Engineer: The target is the bacterial small ribosomal subunit protein uS10: MEKIRVKVFSYDYRLLEESVKTIMAQLSHKGIVITGPIILPTKRKLYTVLRSPHADKKSREQFETKIHKRMIEIKNPTKEVMNILRDISLPAGIDITVKDLSQ

The starting minibinder is: GYENVKKIESYLTYDKGYDRYLVSVIITLKSGRVLDQPFGYIKKSNNYEELKELAREFLEEQADVLEEILEEVLEEVEEEEAQ

Modelled complex:
Amino acid sequence: MEKIRVKVFSYDYRLLEESVKTIMAQLSHKGIVITGPIILPTKRKLYTVLRSPHADKKSREQFETKIHKRMIEIKNPTKEVMNILRDISLPAGIDITVKDLSQ
Amino acid sequence: GYENVKKIESYLTYDKGYDRYLVSVIITLKSGRVLDQPFGYIKKSNNYEELKELAREFLEEQADVLEEILEEVLEEVEEEEAQ
């Protein structure tokens, strides 16, 4: 059975949820089988920021950001599905990767 | 992986905002620690038996993804407890 996985990433939880919804809506018009969305683990990133040009290391601050991730799986994708995914317009701050699980 | 896991259970929560159900996994460790891990969404059904079947099928079809997620979660727990 031929399958692809579409992973969607964003620092903005609300933007991510809306973007996933948009992707699924655009694909659902083609009668394909879509599974998910699946909630992938959130990545935490720590940043060290200097408060001034002359601040020593003890005056540094750490900020935490979260990378939210979702995945959908599409069974038996057609060329039209692949074209939609390639050409889809999403807001800035959304990253998409597509992985083919054929075989 | 799973050698410290006592049992794994699933449950459903209704997501009113998107009119769908969230499938969540509860992991009970042999230590007694309980982890509550959201997994993914399935479409709503007003038929409870159909909804249970949809959830079961979703978990089975995505078992490889669930295993990857649980391994990552369990690794994070081990790192947390080692600190």

Analyst: Every structure and binding effect described here is computed by a prediction model, not measured in a laboratory.

Engineer: Does swapping the binder's glutamine 62 to glutamate improve binding?

Analyst: Yes, an improvement is predicted, and this mutant becomes the working design. On the binder's helix, glutamine lies against target Thr35 and Ile38 and hydrogen-bonds to Glu73. Glutamate keeps the packing but loses that bond and puts a negative charge beside Glu73, so the contacts don't explain the gain.

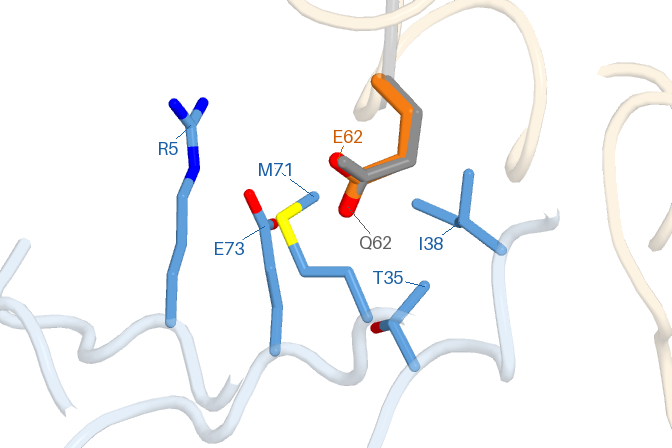
Glutamine 62 to glutamate, with the old side chain gray, the new one orange, and target Arg5, Thr35, Ile38, Met71 and Glu73 blue. Throughout, dashed lines are the polar contacts of just the one model drawn; some don't hold up in repeat predictions, and the text doesn't count them.

Engineer: In what direction, if any, would phenylalanine 39 to aspartate move binding?

Analyst: Sharply downward, in the prediction. Binder Phe39 sits on a strand, resting against target Ile38 and pairing backbone to backbone with target Ile39. With aspartate, no reliable complex emerges. A short, charged side chain probably suits that greasy surface poorly.

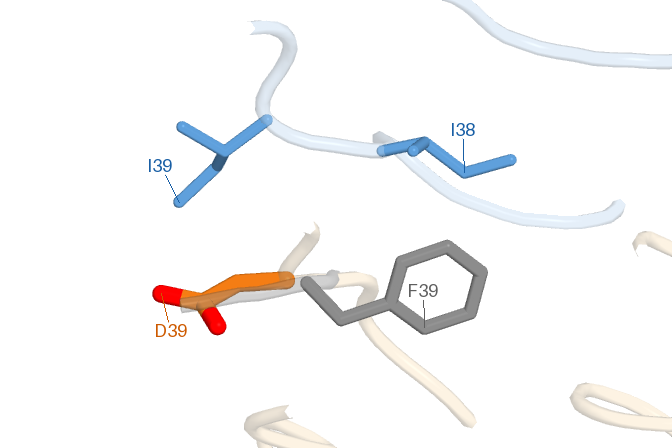
Phenylalanine 39 to aspartate, beside target Ile38 and Ile39.

Engineer: Suppose someone swaps glutamate 72 to tryptophan. Is that an upgrade?

Analyst: No, the model calls it more of a wash, so glutamate stays. This helix residue touches target Pro41 and forms a salt bridge with Lys43. Tryptophan covers both and Thr42, so broader packing may just offset the lost bridge.

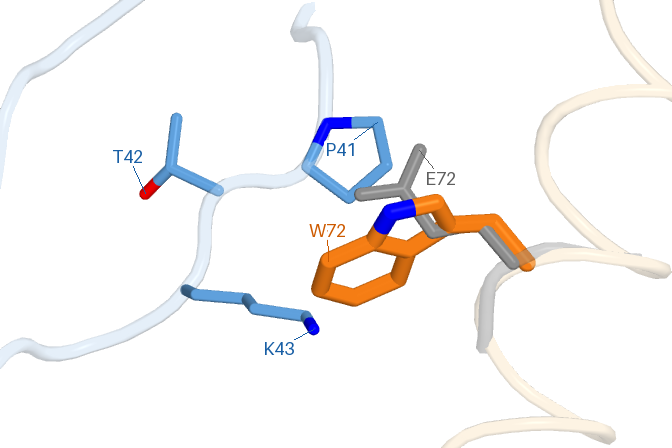
Glutamate 72 to tryptophan, beside target Pro41, Thr42 and Lys43.

Engineer: Tell me plainly whether phenylalanine 58 to proline helps or harms.

Analyst: It badly harms predicted binding. Binder Phe58 leans on target Thr35 and Ile38, whereas the mutant cannot be placed with confidence. Proline removes the aromatic ring and, lacking a backbone amide hydrogen, may also disrupt the helix.

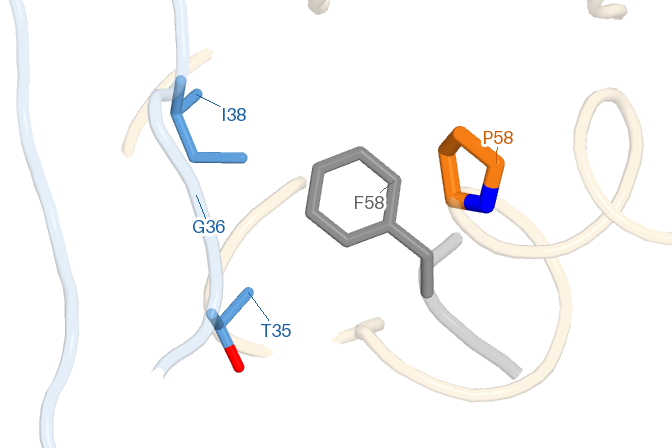
Phenylalanine 58 to proline, near target Thr35, Gly36 and Ile38.

Engineer: Is a mutant combining tyrosine 18 to glutamine, tyrosine 41 to threonine and valine 65 to glutamate an improvement?

Analyst: No, a large predicted regression, with no dependable binding arrangement. In the working design, loop residue Tyr18 meets target Lys21, strand residue Tyr41 meets target Pro37 and Ile39, and helix residue Val65 meets target Ile38 and Met71. Losing the rings or burying a charge could each be responsible.

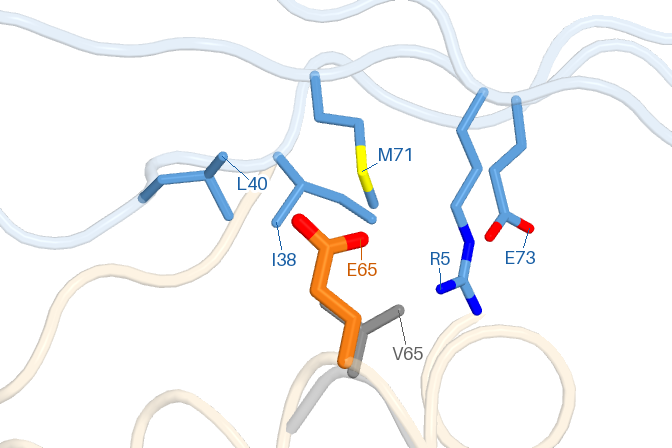
Valine 65 to glutamate, with the mutant overlaid on the earlier pose, near target Ile38, Leu40 and Met71.

Engineer: Which way, if any, does glutamate 61 to lysine move binding?

Analyst: Downward, by the model. Binder Glu61 reaches from the helix to form a salt bridge with target Lys75, while lysine only grazes target Thr35 and Glu73. Other contacts rearrange too, but losing that charge pair is the likely cost.

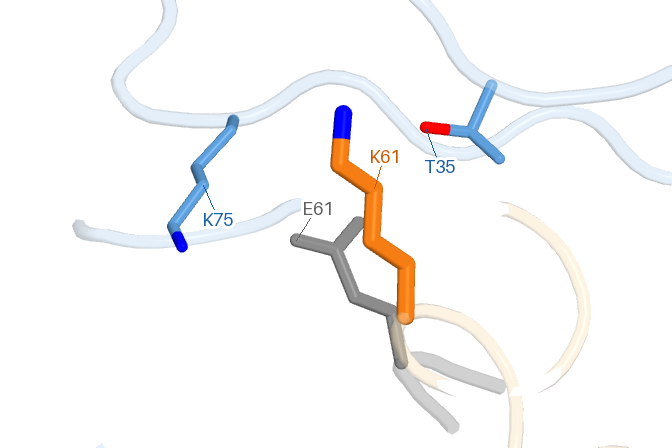
Glutamate 61 to lysine, near target Thr35 and Lys75.

Engineer: Would tyrosine 18 to tryptophan be an upgrade?

Analyst: Yes, a large predicted upgrade, and it joins the working design. Tyrosine touches only target Lys21. Tryptophan spreads over Glu17, Val20, Lys21 and Met24 on the target's helix, reaches Pro37 and hydrogen-bonds to Glu17. The larger ring plausibly fills this patch better. Nearby, binder Gly17 gains a backbone hydrogen bond to target Lys21, and binder Arg20 trades its salt bridge with target Glu17 for a bond to the backbone of target Gly36.

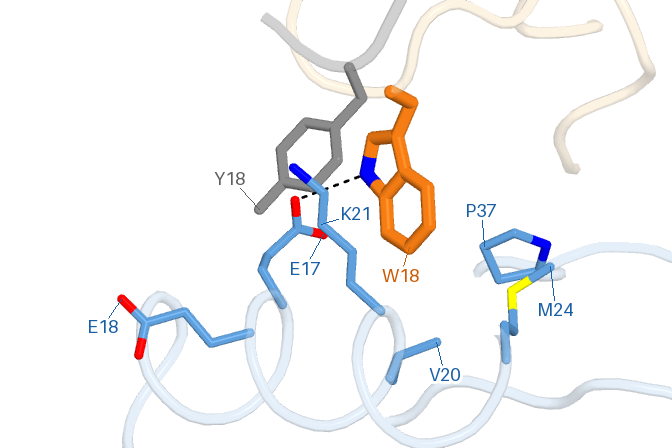
Tyrosine 18 to tryptophan, among target Glu17, Val20, Lys21, Met24 and Pro37.

Engineer: Do leucine 12 to proline, asparagine 46 to aspartate and glutamate 72 to phenylalanine together help or harm?

Analyst: They help predicted binding, and all three enter the working design. Binder Glu72 by now touches only target Pro41, while phenylalanine extends along that loop to Thr42 and Lys43. Binder Glu62 also gains a salt bridge with target Arg5, though packing on target Met24 and Leu40 is lost. Binder positions 12 and 46 make no lasting contact, so the ring is the plausible contributor, but its effect isn't isolated.

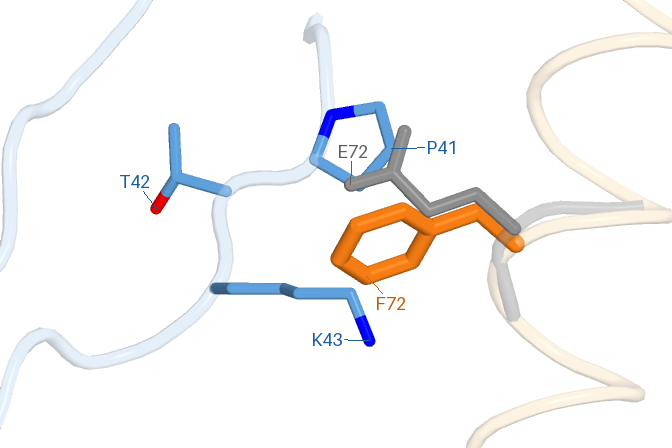
Glutamate 72 to phenylalanine, beside target Pro41, Thr42 and Lys43.

Engineer: Does combining tryptophan 18 to tyrosine, proline 38 to asparagine and phenylalanine 39 to methionine improve binding?

Analyst: No, the computed result is a severe regression. Binder Trp18 lies on target Val20, Lys21 and Pro37, binder Pro38 skims target Ile39, and binder Phe39 covers target Ile38. The mutant has no trustworthy pose, perhaps because loop and strand contacts suffer together.

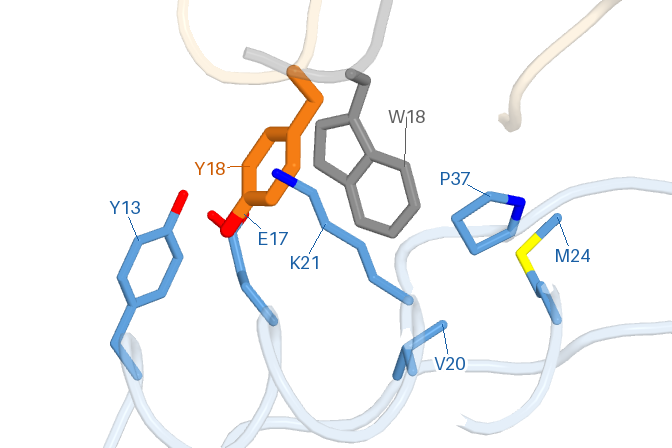
Tryptophan 18 to tyrosine, with the mutant overlaid on the earlier pose, near target Val20, Lys21 and Pro37.

Engineer: Where do arginine 20 to alanine, glutamate 62 to arginine and aspartate 64 to serine move binding, if anywhere?

Analyst: Downward, as modelled. Alanine loses the hydrogen bond to target Gly36, and binder positions 62 and 64 both give up salt bridges with target Arg5. The new Arg62 pairs with target Glu73, apparently too little to repay the combined losses.

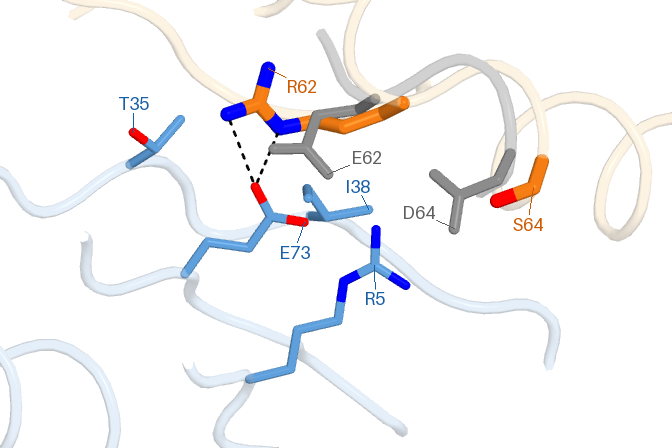
Glutamate 62 to arginine and aspartate 64 to serine, near target Arg5, Thr35, Ile38 and Glu73.

Engineer: Suppose the swaps are phenylalanine 39 to isoleucine, valine 65 to leucine and glutamate 79 to lysine. An upgrade?

Analyst: No, a steep predicted downgrade. The new isoleucine keeps the backbone pairing but no longer covers target Ile38. Leucine retains target Met71 and adds Arg5, while lysine loses a faint contact with target Lys43. The missing Phe39 ring is a reasonable suspect, given the aspartate mutant, though the other swaps may contribute.

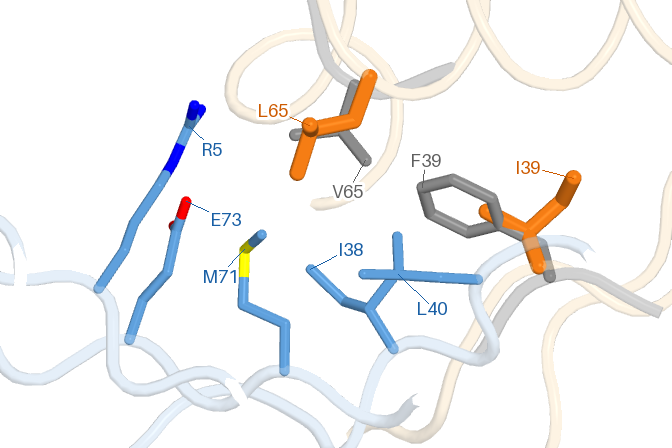
Valine 65 to leucine and phenylalanine 39 to isoleucine, near target Arg5, Ile38 and Met71.

Engineer: Plainly, does tryptophan 18 to glutamate help or harm?

Analyst: It harms binding in the model. Glutamate forms a salt bridge with target Lys21 but sits near the negative target Glu17. The ring's packing disappears, as does binder Gly17's hydrogen bond, suggesting that this patch values broad coverage over a charge pair.

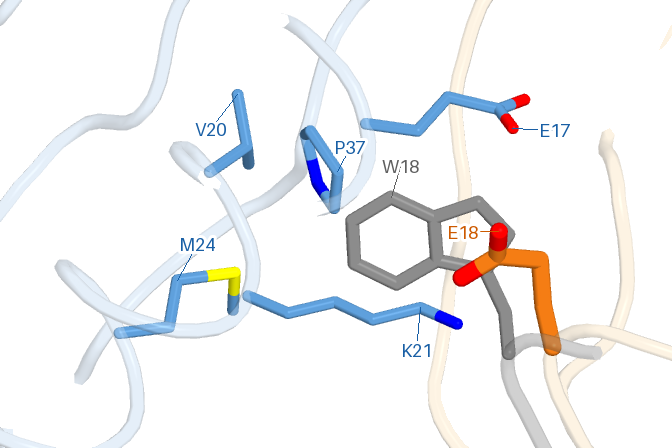
Tryptophan 18 to glutamate, near target Glu17, Val20, Lys21 and Pro37.

Engineer: Is phenylalanine 58 to histidine an improvement?

Analyst: No, a predicted regression. Histidine still meets target Ile38 but loses Thr35. Its smaller, more polar ring probably covers this surface less well.

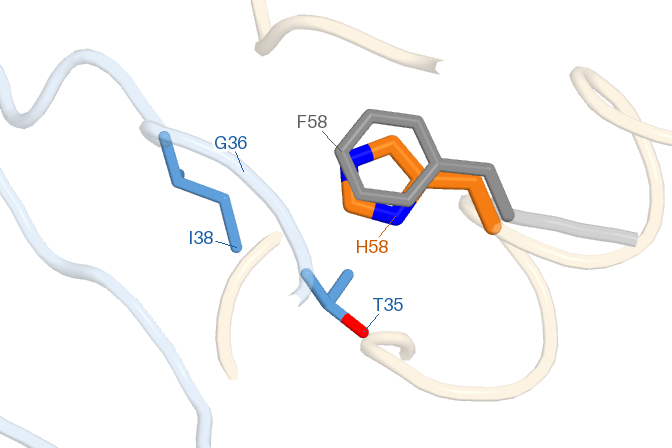
Phenylalanine 58 to histidine, near target Thr35, Gly36 and Ile38.

Engineer: In what direction, if any, does phenylalanine 58 to methionine move binding?

Analyst: Predicted binding stays about level, and the working design keeps phenylalanine. Methionine touches both target Thr35 and Ile38, as the ring does. Although some contacts shift elsewhere, this suggests that nonpolar reach matters more here than aromaticity.

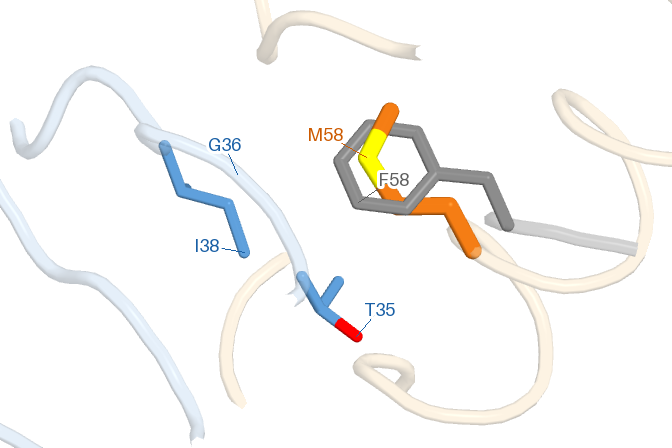
Phenylalanine 58 to methionine, near target Thr35, Gly36 and Ile38.

Engineer: Would glycine 40 to asparagine, isoleucine 69 to valine and phenylalanine 72 to tyrosine make an upgrade?

Analyst: No, a downgrade is expected. Asparagine settles on target Ile38, which glycine only brushes, and the shorter valine loses target Pro41. Tyrosine keeps target Pro41 but leaves Thr42 and Lys43 for Leu40 and a hydrogen bond to Lys7. The whole binder shifts, losing its Phe58 packing and Tyr41 backbone bond. That may be the cost, but no single swap can be blamed.

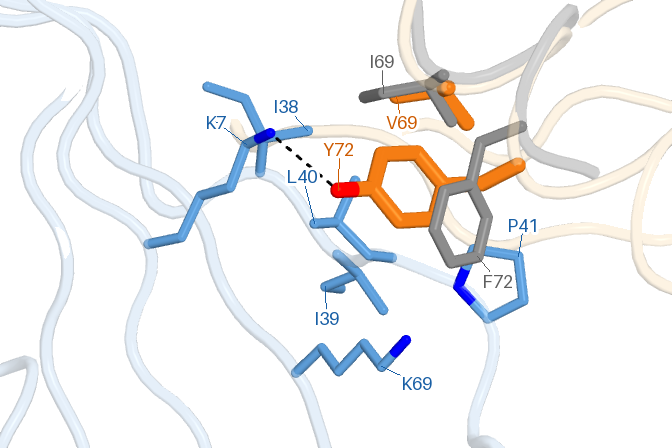
Phenylalanine 72 to tyrosine and isoleucine 69 to valine, with the old binder overlaid on the new pose, near target Lys7, Leu40 and Pro41.

Engineer: Tell me whether tryptophan 18 to tyrosine, glutamate 62 to tyrosine and phenylalanine 72 to glutamate help or harm.

Analyst: Together they harm predicted binding. Binder Tyr18 gains target Glu17 and Met24 but loses Val20. Binder Tyr62 hydrogen-bonds to target Thr35 and Glu73 but gives up the Arg5 bridge, and binder Glu72 retains only target Pro41. The new contacts seemingly fail to replace the old.

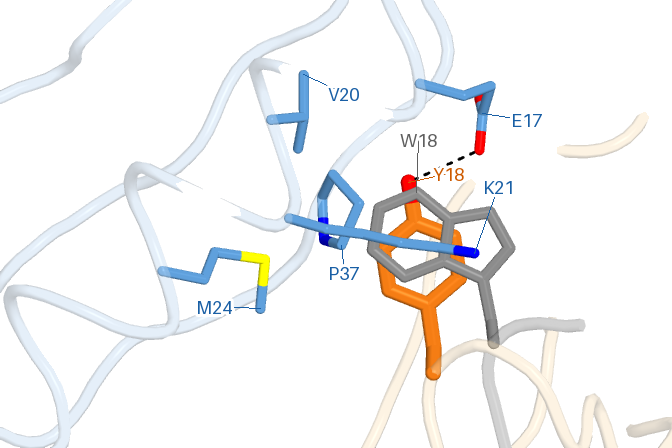
Tryptophan 18 to tyrosine, among target Glu17, Val20, Lys21, Met24 and Pro37.

Engineer: Does a mutant with serine 10 to methionine, tryptophan 18 to tyrosine and phenylalanine 72 to glutamate improve binding?

Analyst: No, a large regression is predicted. Binder position 10, on a strand, has no stable target contact either way. Tyrosine again lacks target Val20, and glutamate lacks target Thr42 and Lys43. Those losses may matter, but the contacts don't clearly explain why this mutant falls further than the previous one.

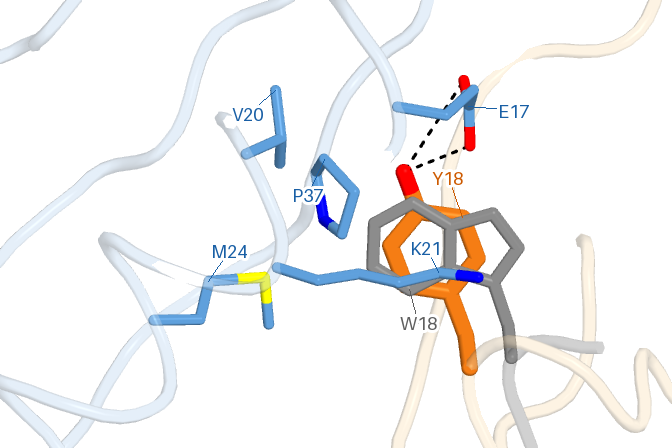
Tryptophan 18 to tyrosine, beside target Glu17, Val20, Lys21, Met24 and Pro37.

Engineer: Which design is best overall?

Analyst: The working design, predicted to bind far better than the start, with a confidently modelled interface. It carries leucine 12 to proline, tyrosine 18 to tryptophan, asparagine 46 to aspartate, glutamine 62 to glutamate and glutamate 72 to phenylalanine.

Its sequence is: GYENVKKIESYPTYDKGWDRYLVSVIITLKSGRVLDQPFGYIKKSDNYEELKELAREFLEEEADVLEEILEFVLEEVEEEEAQ

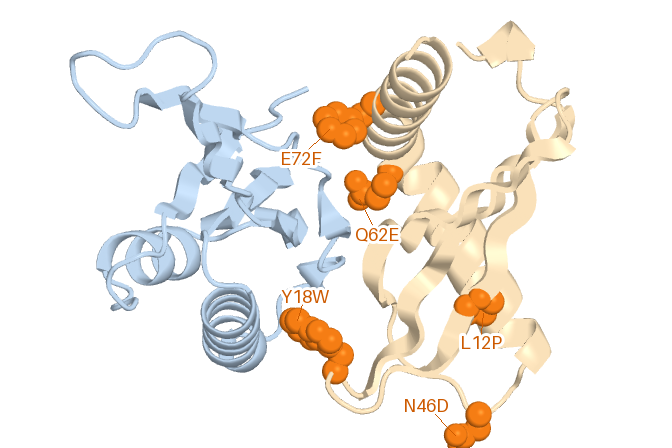
The final complex, with the target pale blue, the binder pale orange and side chains that differ from the start as orange spheres.

Engineer: What does this target want from a binder?

Analyst: The predictions favor a strand whose Phe39 and Tyr41 bond to the backbone of target Ile39 and Pro37, surrounded by nonpolar packing. That means tryptophan at binder position 18 against the target's helix, phenylalanine at 39 over target Ile38, and phenylalanine or methionine at 58 spanning target Thr35 and Ile38. Binder Val65 meets target Met71, while binder Ile69 and Phe72 cover the target's Pro41 loop, though support for these three comes from combined swaps.

They also favor acidic residues at binder positions 61, 62 and, less certainly, 64, facing target Lys75 and Arg5. They disfavor acids in place of the rings at 18 and 39, proline or histidine at 58, and lysine at 61.